Client: Which surface of the target, phosphoribosyl-AMP cyclohydrolase, does this nanobody cover?

The target sequence is: MAEQPLEIDFDKAGGVVPVVTQDYRSGRVLMVAYMNREAFAETVKTGRACYFSRSRNRLWRKGEESGNFQTIREIRLDCDADTILLRVDQHGDGAACHEGYESCFFRLLDGGRWVTSEPRKVDPAKYGSSYGHSSKGGAS

The starting nanobody is: EVQLVESGGGVVQPGGSLRLSCVASRITFSLSLMAWYRQTPGNQRDWLATIFPNGATLYADSVKGRFTVSRDNAKNTVYLQMNSLRPEDTALYYCRDSEDDYWGQGTLVTVSS

Here is the predicted structure of the unmutated complex.
């Protein structure tokens, strides 16, 4: 059977697609971000997650500064061809979240409140002055 | 970190074949994505092929149909089978482990009539 090119629908949402990143071993959803064509090409070439930051209009090589890079185990495309699932091994301190948590989804709805439901993996102050507050979020 | 050793390069005539090997020298081989690149003097390294831990593969258009990447996880080795070689395939060939920023020494392939 002839190999066919990837047919990700980047054009549907203005040149980017959402990316759900999941820990390969645990199945936990770690974060959601975006890729343009260049970010996707970088990811498959290096085997490390590279996202596109819409707010900064540039590639975001996950973990380049913090060491919390994500190596690719497999890449899946949803049924509409407009959303990517990355299944990864999370390296470094094990923190996919800039707040120092394993996952960006560390808040649980409980009793009408958003409560922190797990401990930090690492103090975000380790990553410099721009870490540790929500106004500085890196992705999209 | 993984130390990678490329081998199998040599001199071959156009239309010939070579099989390159890349051995991870650490006692454990990670279940990482592996890739092959090549470089000619004065140019950036060009991506050629990727192989995922599950065996899925991707190829650059320039080598698709002529090159085949494979892996043997029991031997911590990735291979690049190069068929129908052309003079423009002359380059220094490198493998890359997604878990390491290290480039090895590479293995030289020369395709000359």

Consultant: It covers the end of a helix around target V44 and K45, the following loop with G47 and R48, and a strand from T71 to I75. Numbering is sequential along each chain, not an antibody scheme. Each change's effect is inferred from a model's assessment of the interface, so structures and outcomes alike are computed, not measured.

Client: With the start as our template, the first candidate is L31N+P53M. Both original residues, in CDR1 and CDR2 respectively, rest against target R73. What happens?

Consultant: The pair is predicted to impair binding, so the template stays. Binder N31 still touches target R73 and adds a backbone hydrogen bond, but M53 finds no lasting contact. Losing the proline's contact or rigidity may outweigh that bond.

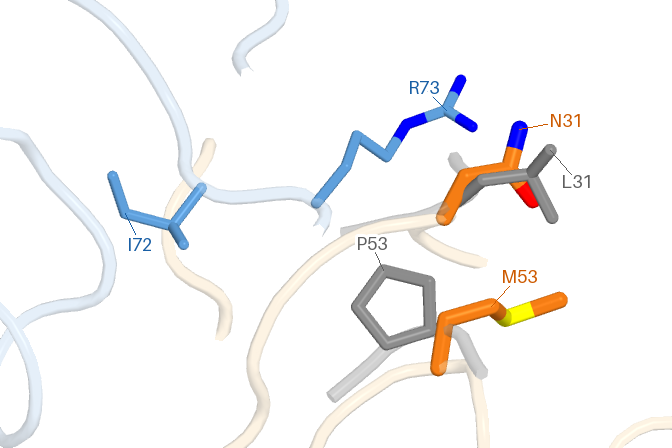
L31N+P53M near target I72 and R73, with old side chains gray, new ones orange and target residues blue. These views use one predicted model apiece and draw its polar contacts as dashes; the text goes by what most predictions agree on, which may be fewer bonds.

Client: What about L31R+S98G? Binder L31 touches target R73, while S98 in CDR3 lies against target G47 and T71 and bonds through its backbone to R48.

Consultant: This is predicted to improve binding, and both changes enter the template. Binder R31 contacts target R73 and makes a backbone hydrogen bond to it, despite the like charges of R73 and R25. G98 keeps the bond to target R48 and adds a backbone-to-backbone bond with T46. Glycine may let the loop approach more closely, though its contribution isn't isolated.

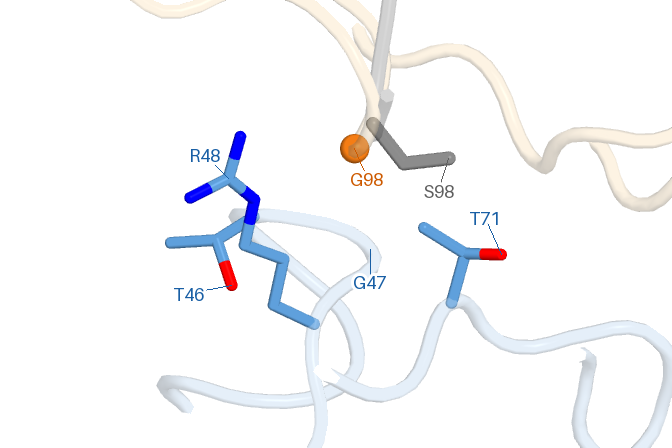
S98G beside target T46, G47, R48 and T71.

Client: And T28I+L58F? Binder T28 in CDR1 has no stable contact, and L58 in CDR2 leans on target V44.

Consultant: Together they are predicted to impair binding severely, and the template stands. The nanobody can't be placed reliably, so no contacts reveal which change is responsible.

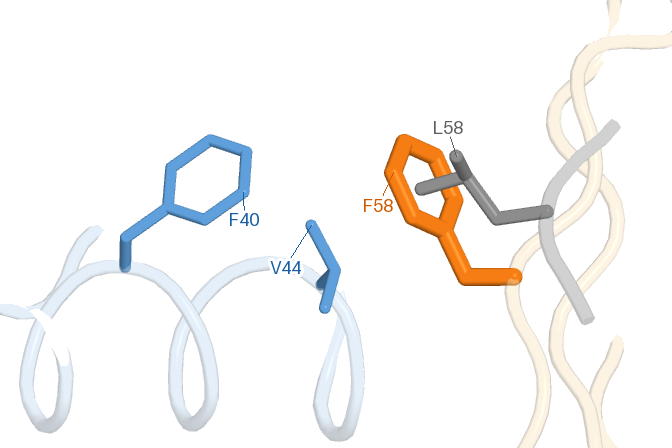
L58F beside target F40 and V44.

Client: How does D97R+G98P fare? In CDR3, D97 grazes target T46, and the G98 backbone bonds to target T46 and R48.

Consultant: Predicted binding is greatly impaired, with no dependable binding arrangement, and neither change is kept. Proline restricts the backbone and lacks an amide hydrogen, which could disrupt those bonds. The charge reversal at 97 may also contribute.

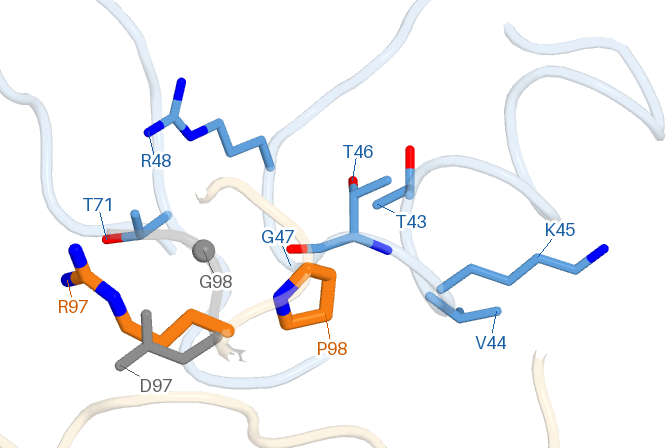
D97R+G98P laid onto the template's pose, with target T43 through R48 and T71.

Client: Next is L33Q+L58F. Binder L33 in CDR1 sits against target G47 and I72, and L58 against V44.

Consultant: The combination is predicted to improve binding and becomes the template. Binder Q33 hydrogen-bonds to the backbone of target V44 and K45 while touching G47, and F58 reaches both F40 and V44. Helix ends often expose carbonyls that suit glutamine's amide, and an aromatic ring can cover more nonpolar surface, so either change could help.

Elsewhere, binder W47 gains contact with target V44, and binder R96 with T46. Three interactions go: binder R31's bond to R73, F52's contact with E74, and D101's salt bridge with R48. Since F58 is accommodated here, the T28I+L58F result probably reflects T28I or the different surroundings.

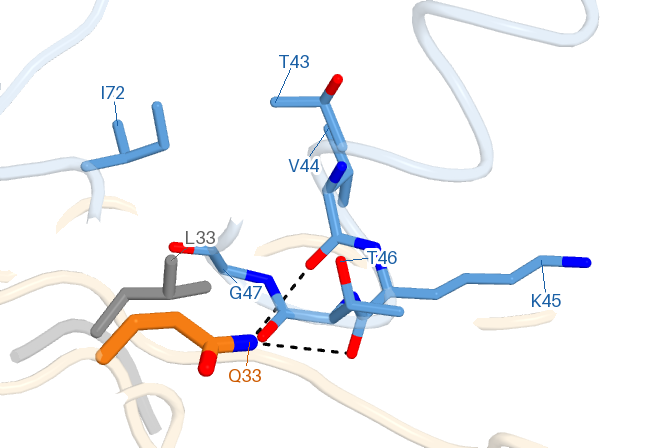
L33Q with target T43 through G47 and I72.

Client: What does E99A do alone? This CDR3 glutamate lies against target T71 and H91, near D89, with a backbone bond to R48.

Consultant: Alanine is predicted to improve binding, and it is carried forward. It only brushes target R48, F69 and T71. Removing a negative charge near target D89 may help, as may removing bulk.

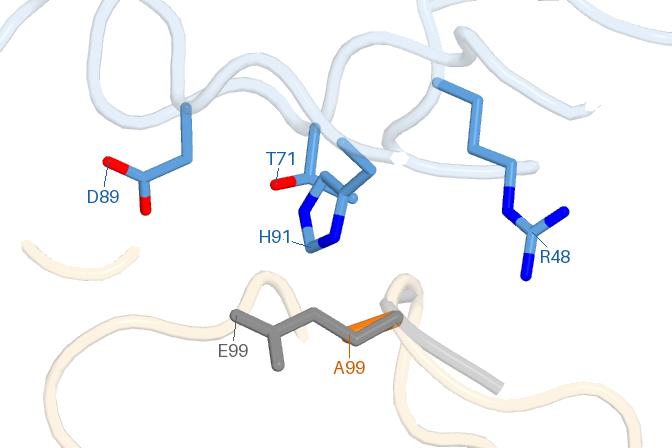
E99A among target R48, T71, D89 and H91.

Client: And next door, D100H? Binder D100 has only a glancing contact with target R48.

Consultant: Predicted binding is essentially unchanged, so the template keeps D100. Histidine makes the same faint contact, suggesting that this side chain contributes little.

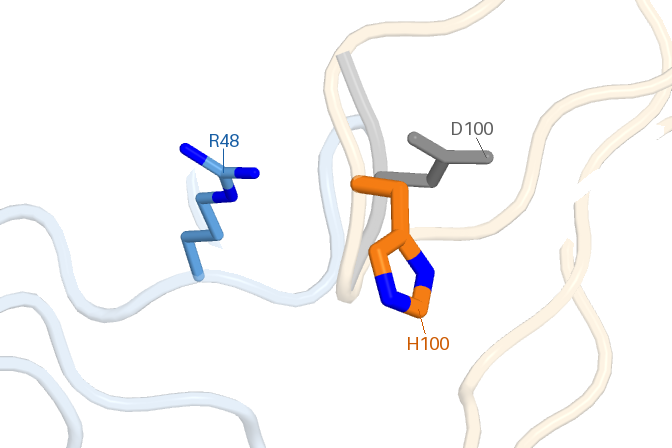
D100H near target R48.

Client: Consider R31L+A99R. Binder R31 rests on target R73 near R25, and A99 skims target R48, F69 and T71.

Consultant: That candidate is predicted to impair binding and is set aside. Binder L31 hardly reaches target R25 and R73. R99 forms a salt bridge with target D89, hydrogen-bonds to T71 and R48, and touches H91. However, binder Q33 trades its bonds to target V44 and K45 for one to I72, and binder T50 loses its packing against V44 while bonding to K45. The long arginine may shift the nanobody on the helix, though L31 could share the blame.

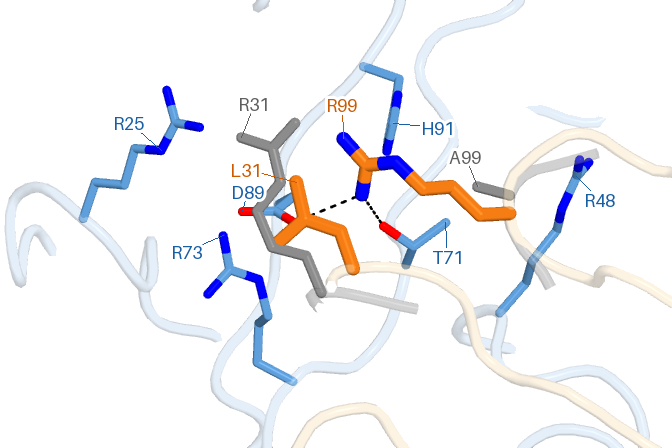
R31L+A99R with target R25, R48, T71, R73, D89 and H91.

Client: What of Q33F+P53G? Binder Q33 bonds to the backbone of target V44 and K45 and touches G47, while P53 meets R73.

Consultant: These changes are predicted to impair binding, so both are dropped. Binder F33 lies against target K45, T46 and G47, but its ring can't supply glutamine's hydrogen bonds. G53 has no persistent contact, and packing is lost between binder R31 and target R73, and between binder T50 and target V44. Missing bonds, a looser CDR2, or both could explain it.

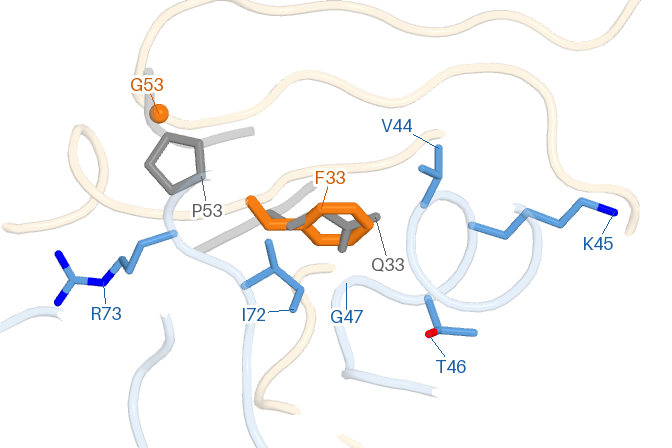
Q33F+P53G with target V44 through G47, I72 and R73.

Client: How about R31I+F52S? Binder R31 contacts target R73, and F52 in CDR2 covers target I72 and I75.

Consultant: Binding is predicted to be sharply impaired, and the template is retained. No trustworthy placement emerges. Serine would plausibly leave the two nonpolar isoleucines uncovered, but its effect can't be separated from that of R31I.

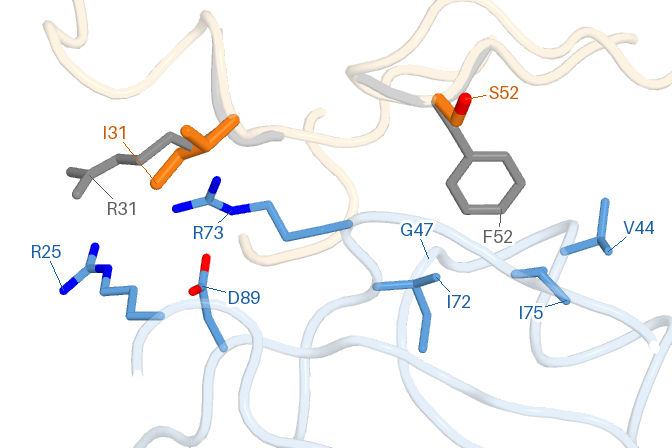
R31I+F52S laid onto the template's pose, with target R25, V44, G47, I72, R73, I75 and D89.

Client: Back in CDR3, take G98L+A99R. G98 bonds through its backbone to target R48, and A99 lightly touches R48, F69 and T71.

Consultant: The pair is predicted to impair binding heavily and isn't adopted. The modelled complex is too uncertain to read contacts from. Two bulky side chains may crowd a loop that runs close to the target.

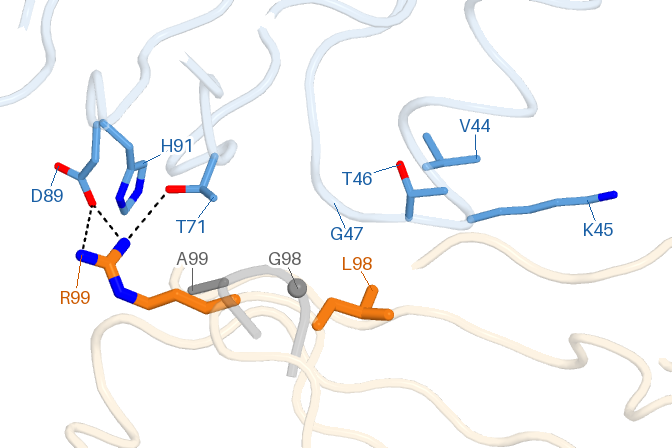
G98L+A99R with target V44 through G47, T71, D89 and H91.

Client: What follows from R31A+N54D? Binder R31 lies along target R73, and N54 in CDR2 just reaches target R73 and E74.

Consultant: A large impairment of binding is predicted, without a reliable placement, so the template holds. Aspartate might be repelled by target E74 or alter the CDR2 turn, while alanine offers less surface to target R73. Both explanations are tentative.

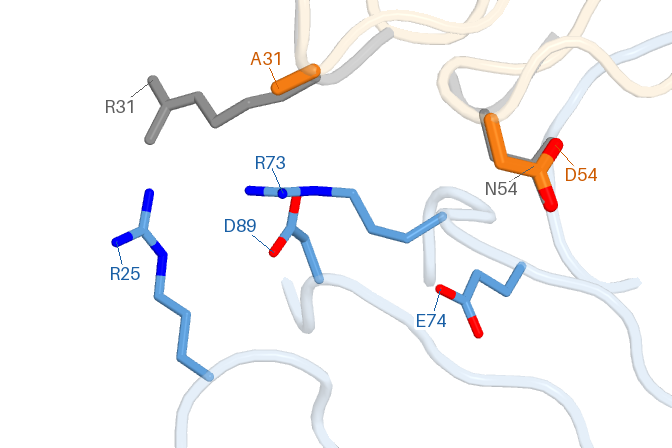
R31A+N54D near target R25, R73, E74 and D89.

Client: And R31G by itself? It removes the side chain that touches target R73 and sits near R25.

Consultant: It is predicted to leave binding about the same, and R31 remains in the template. Binder G31 makes a backbone hydrogen bond to target R73. The arginine thus appears dispensable, which hints that S98G mattered more when the two arrived together.

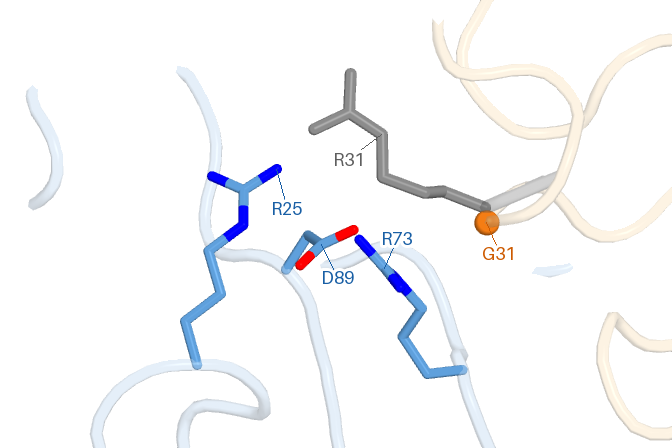
R31G near target R25, R73 and D89.

Client: What about A99Q, replacing the alanine that brushes target R48, F69 and T71?

Consultant: This single change is predicted to impair binding greatly, so alanine stays. Binder Q99 hydrogen-bonds to target T71, contacts H91 and makes a backbone bond to R48. Meanwhile, binder Q33 again gives up target V44 and K45 for I72, and binder F52 picks up G47. Glutamine is neutral, so charge alone can't explain this position. A long side chain seems to gain local contacts at the expense of the overall fit.

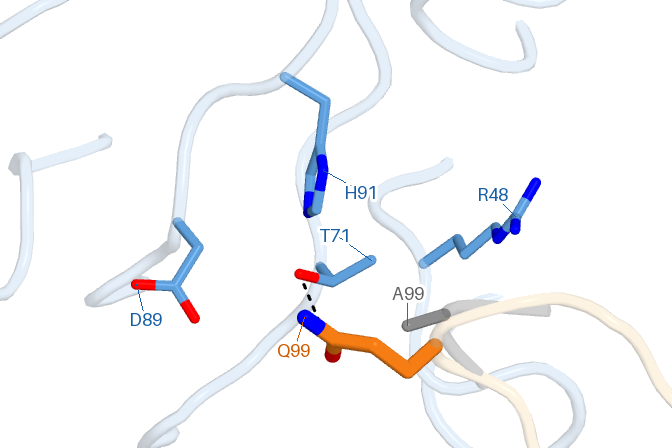
A99Q among target R48, T71, D89 and H91.

Client: How does R31F+T50D do? Binder R31 touches target R73, while T50 in CDR2 nestles against target V44 and bonds to its backbone.

Consultant: It is predicted to impair binding severely, and neither change is retained. No credible arrangement is available to inspect. Charged aspartate can't donate a hydrogen bond as threonine does and is costly to bury, but F31 may contribute too.

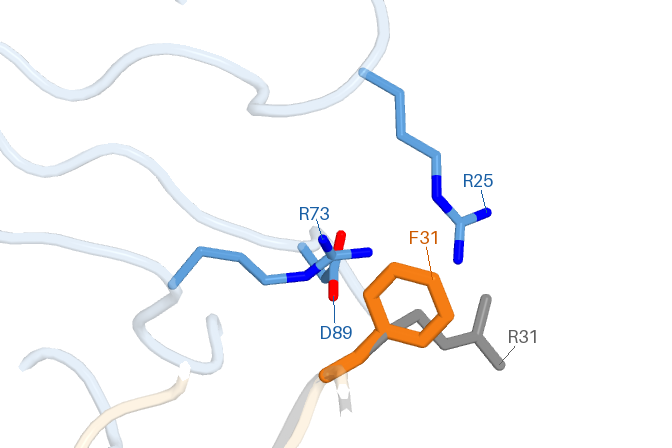
R31F laid onto the template's pose, near target R25, R73 and D89.

Client: Which design comes out best overall?

Consultant: The one carrying L31R+L33Q+L58F+S98G+E99A. Together these are predicted to improve binding greatly over the start, with a confidently modelled interface.

Its sequence is: EVQLVESGGGVVQPGGSLRLSCVASRITFSRSQMAWYRQTPGNQRDWLATIFPNGATFYADSVKGRFTVSRDNAKNTVYLQMNSLRPEDTALYYCRDGADDYWGQGTLVTVSS

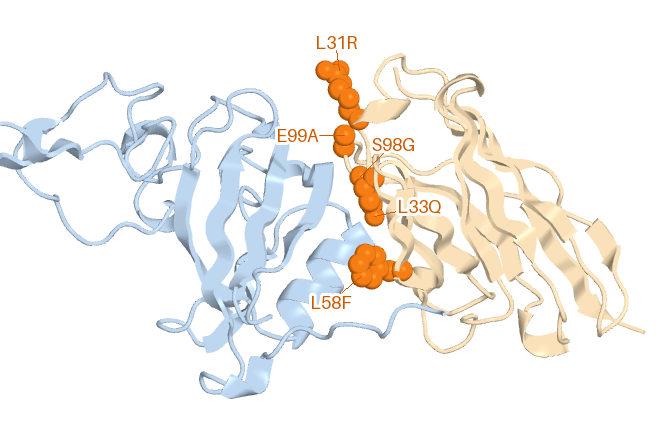
The whole final complex, with the target pale blue, the binder pale orange and side chains that differ from the start as orange spheres.

Client: So what does this target want from a binder?

Consultant: The predictions favor hydrogen-bond donors facing the backbone of target V44 and K45, supplied by binder Q33, T50 and framework Y37, with W47 lying against K45. They favor aromatic cover alongside: binder F58 on target F40 and V44, and F52 on I72 and I75, with P53 against R73. In CDR3 they favor small residues, G98 and A99, with the G98 backbone and acidic D101 engaging target R48. Binder positions 31 and 100 look more tolerant.

The clearest thing to avoid is a long side chain at binder 99, whatever its charge, even when it adds contacts. Paired changes also argue, less directly, against proline or bulk at 98, a nonpolar residue at 33, aspartate at 50 or 54, and giving up F52 or P53.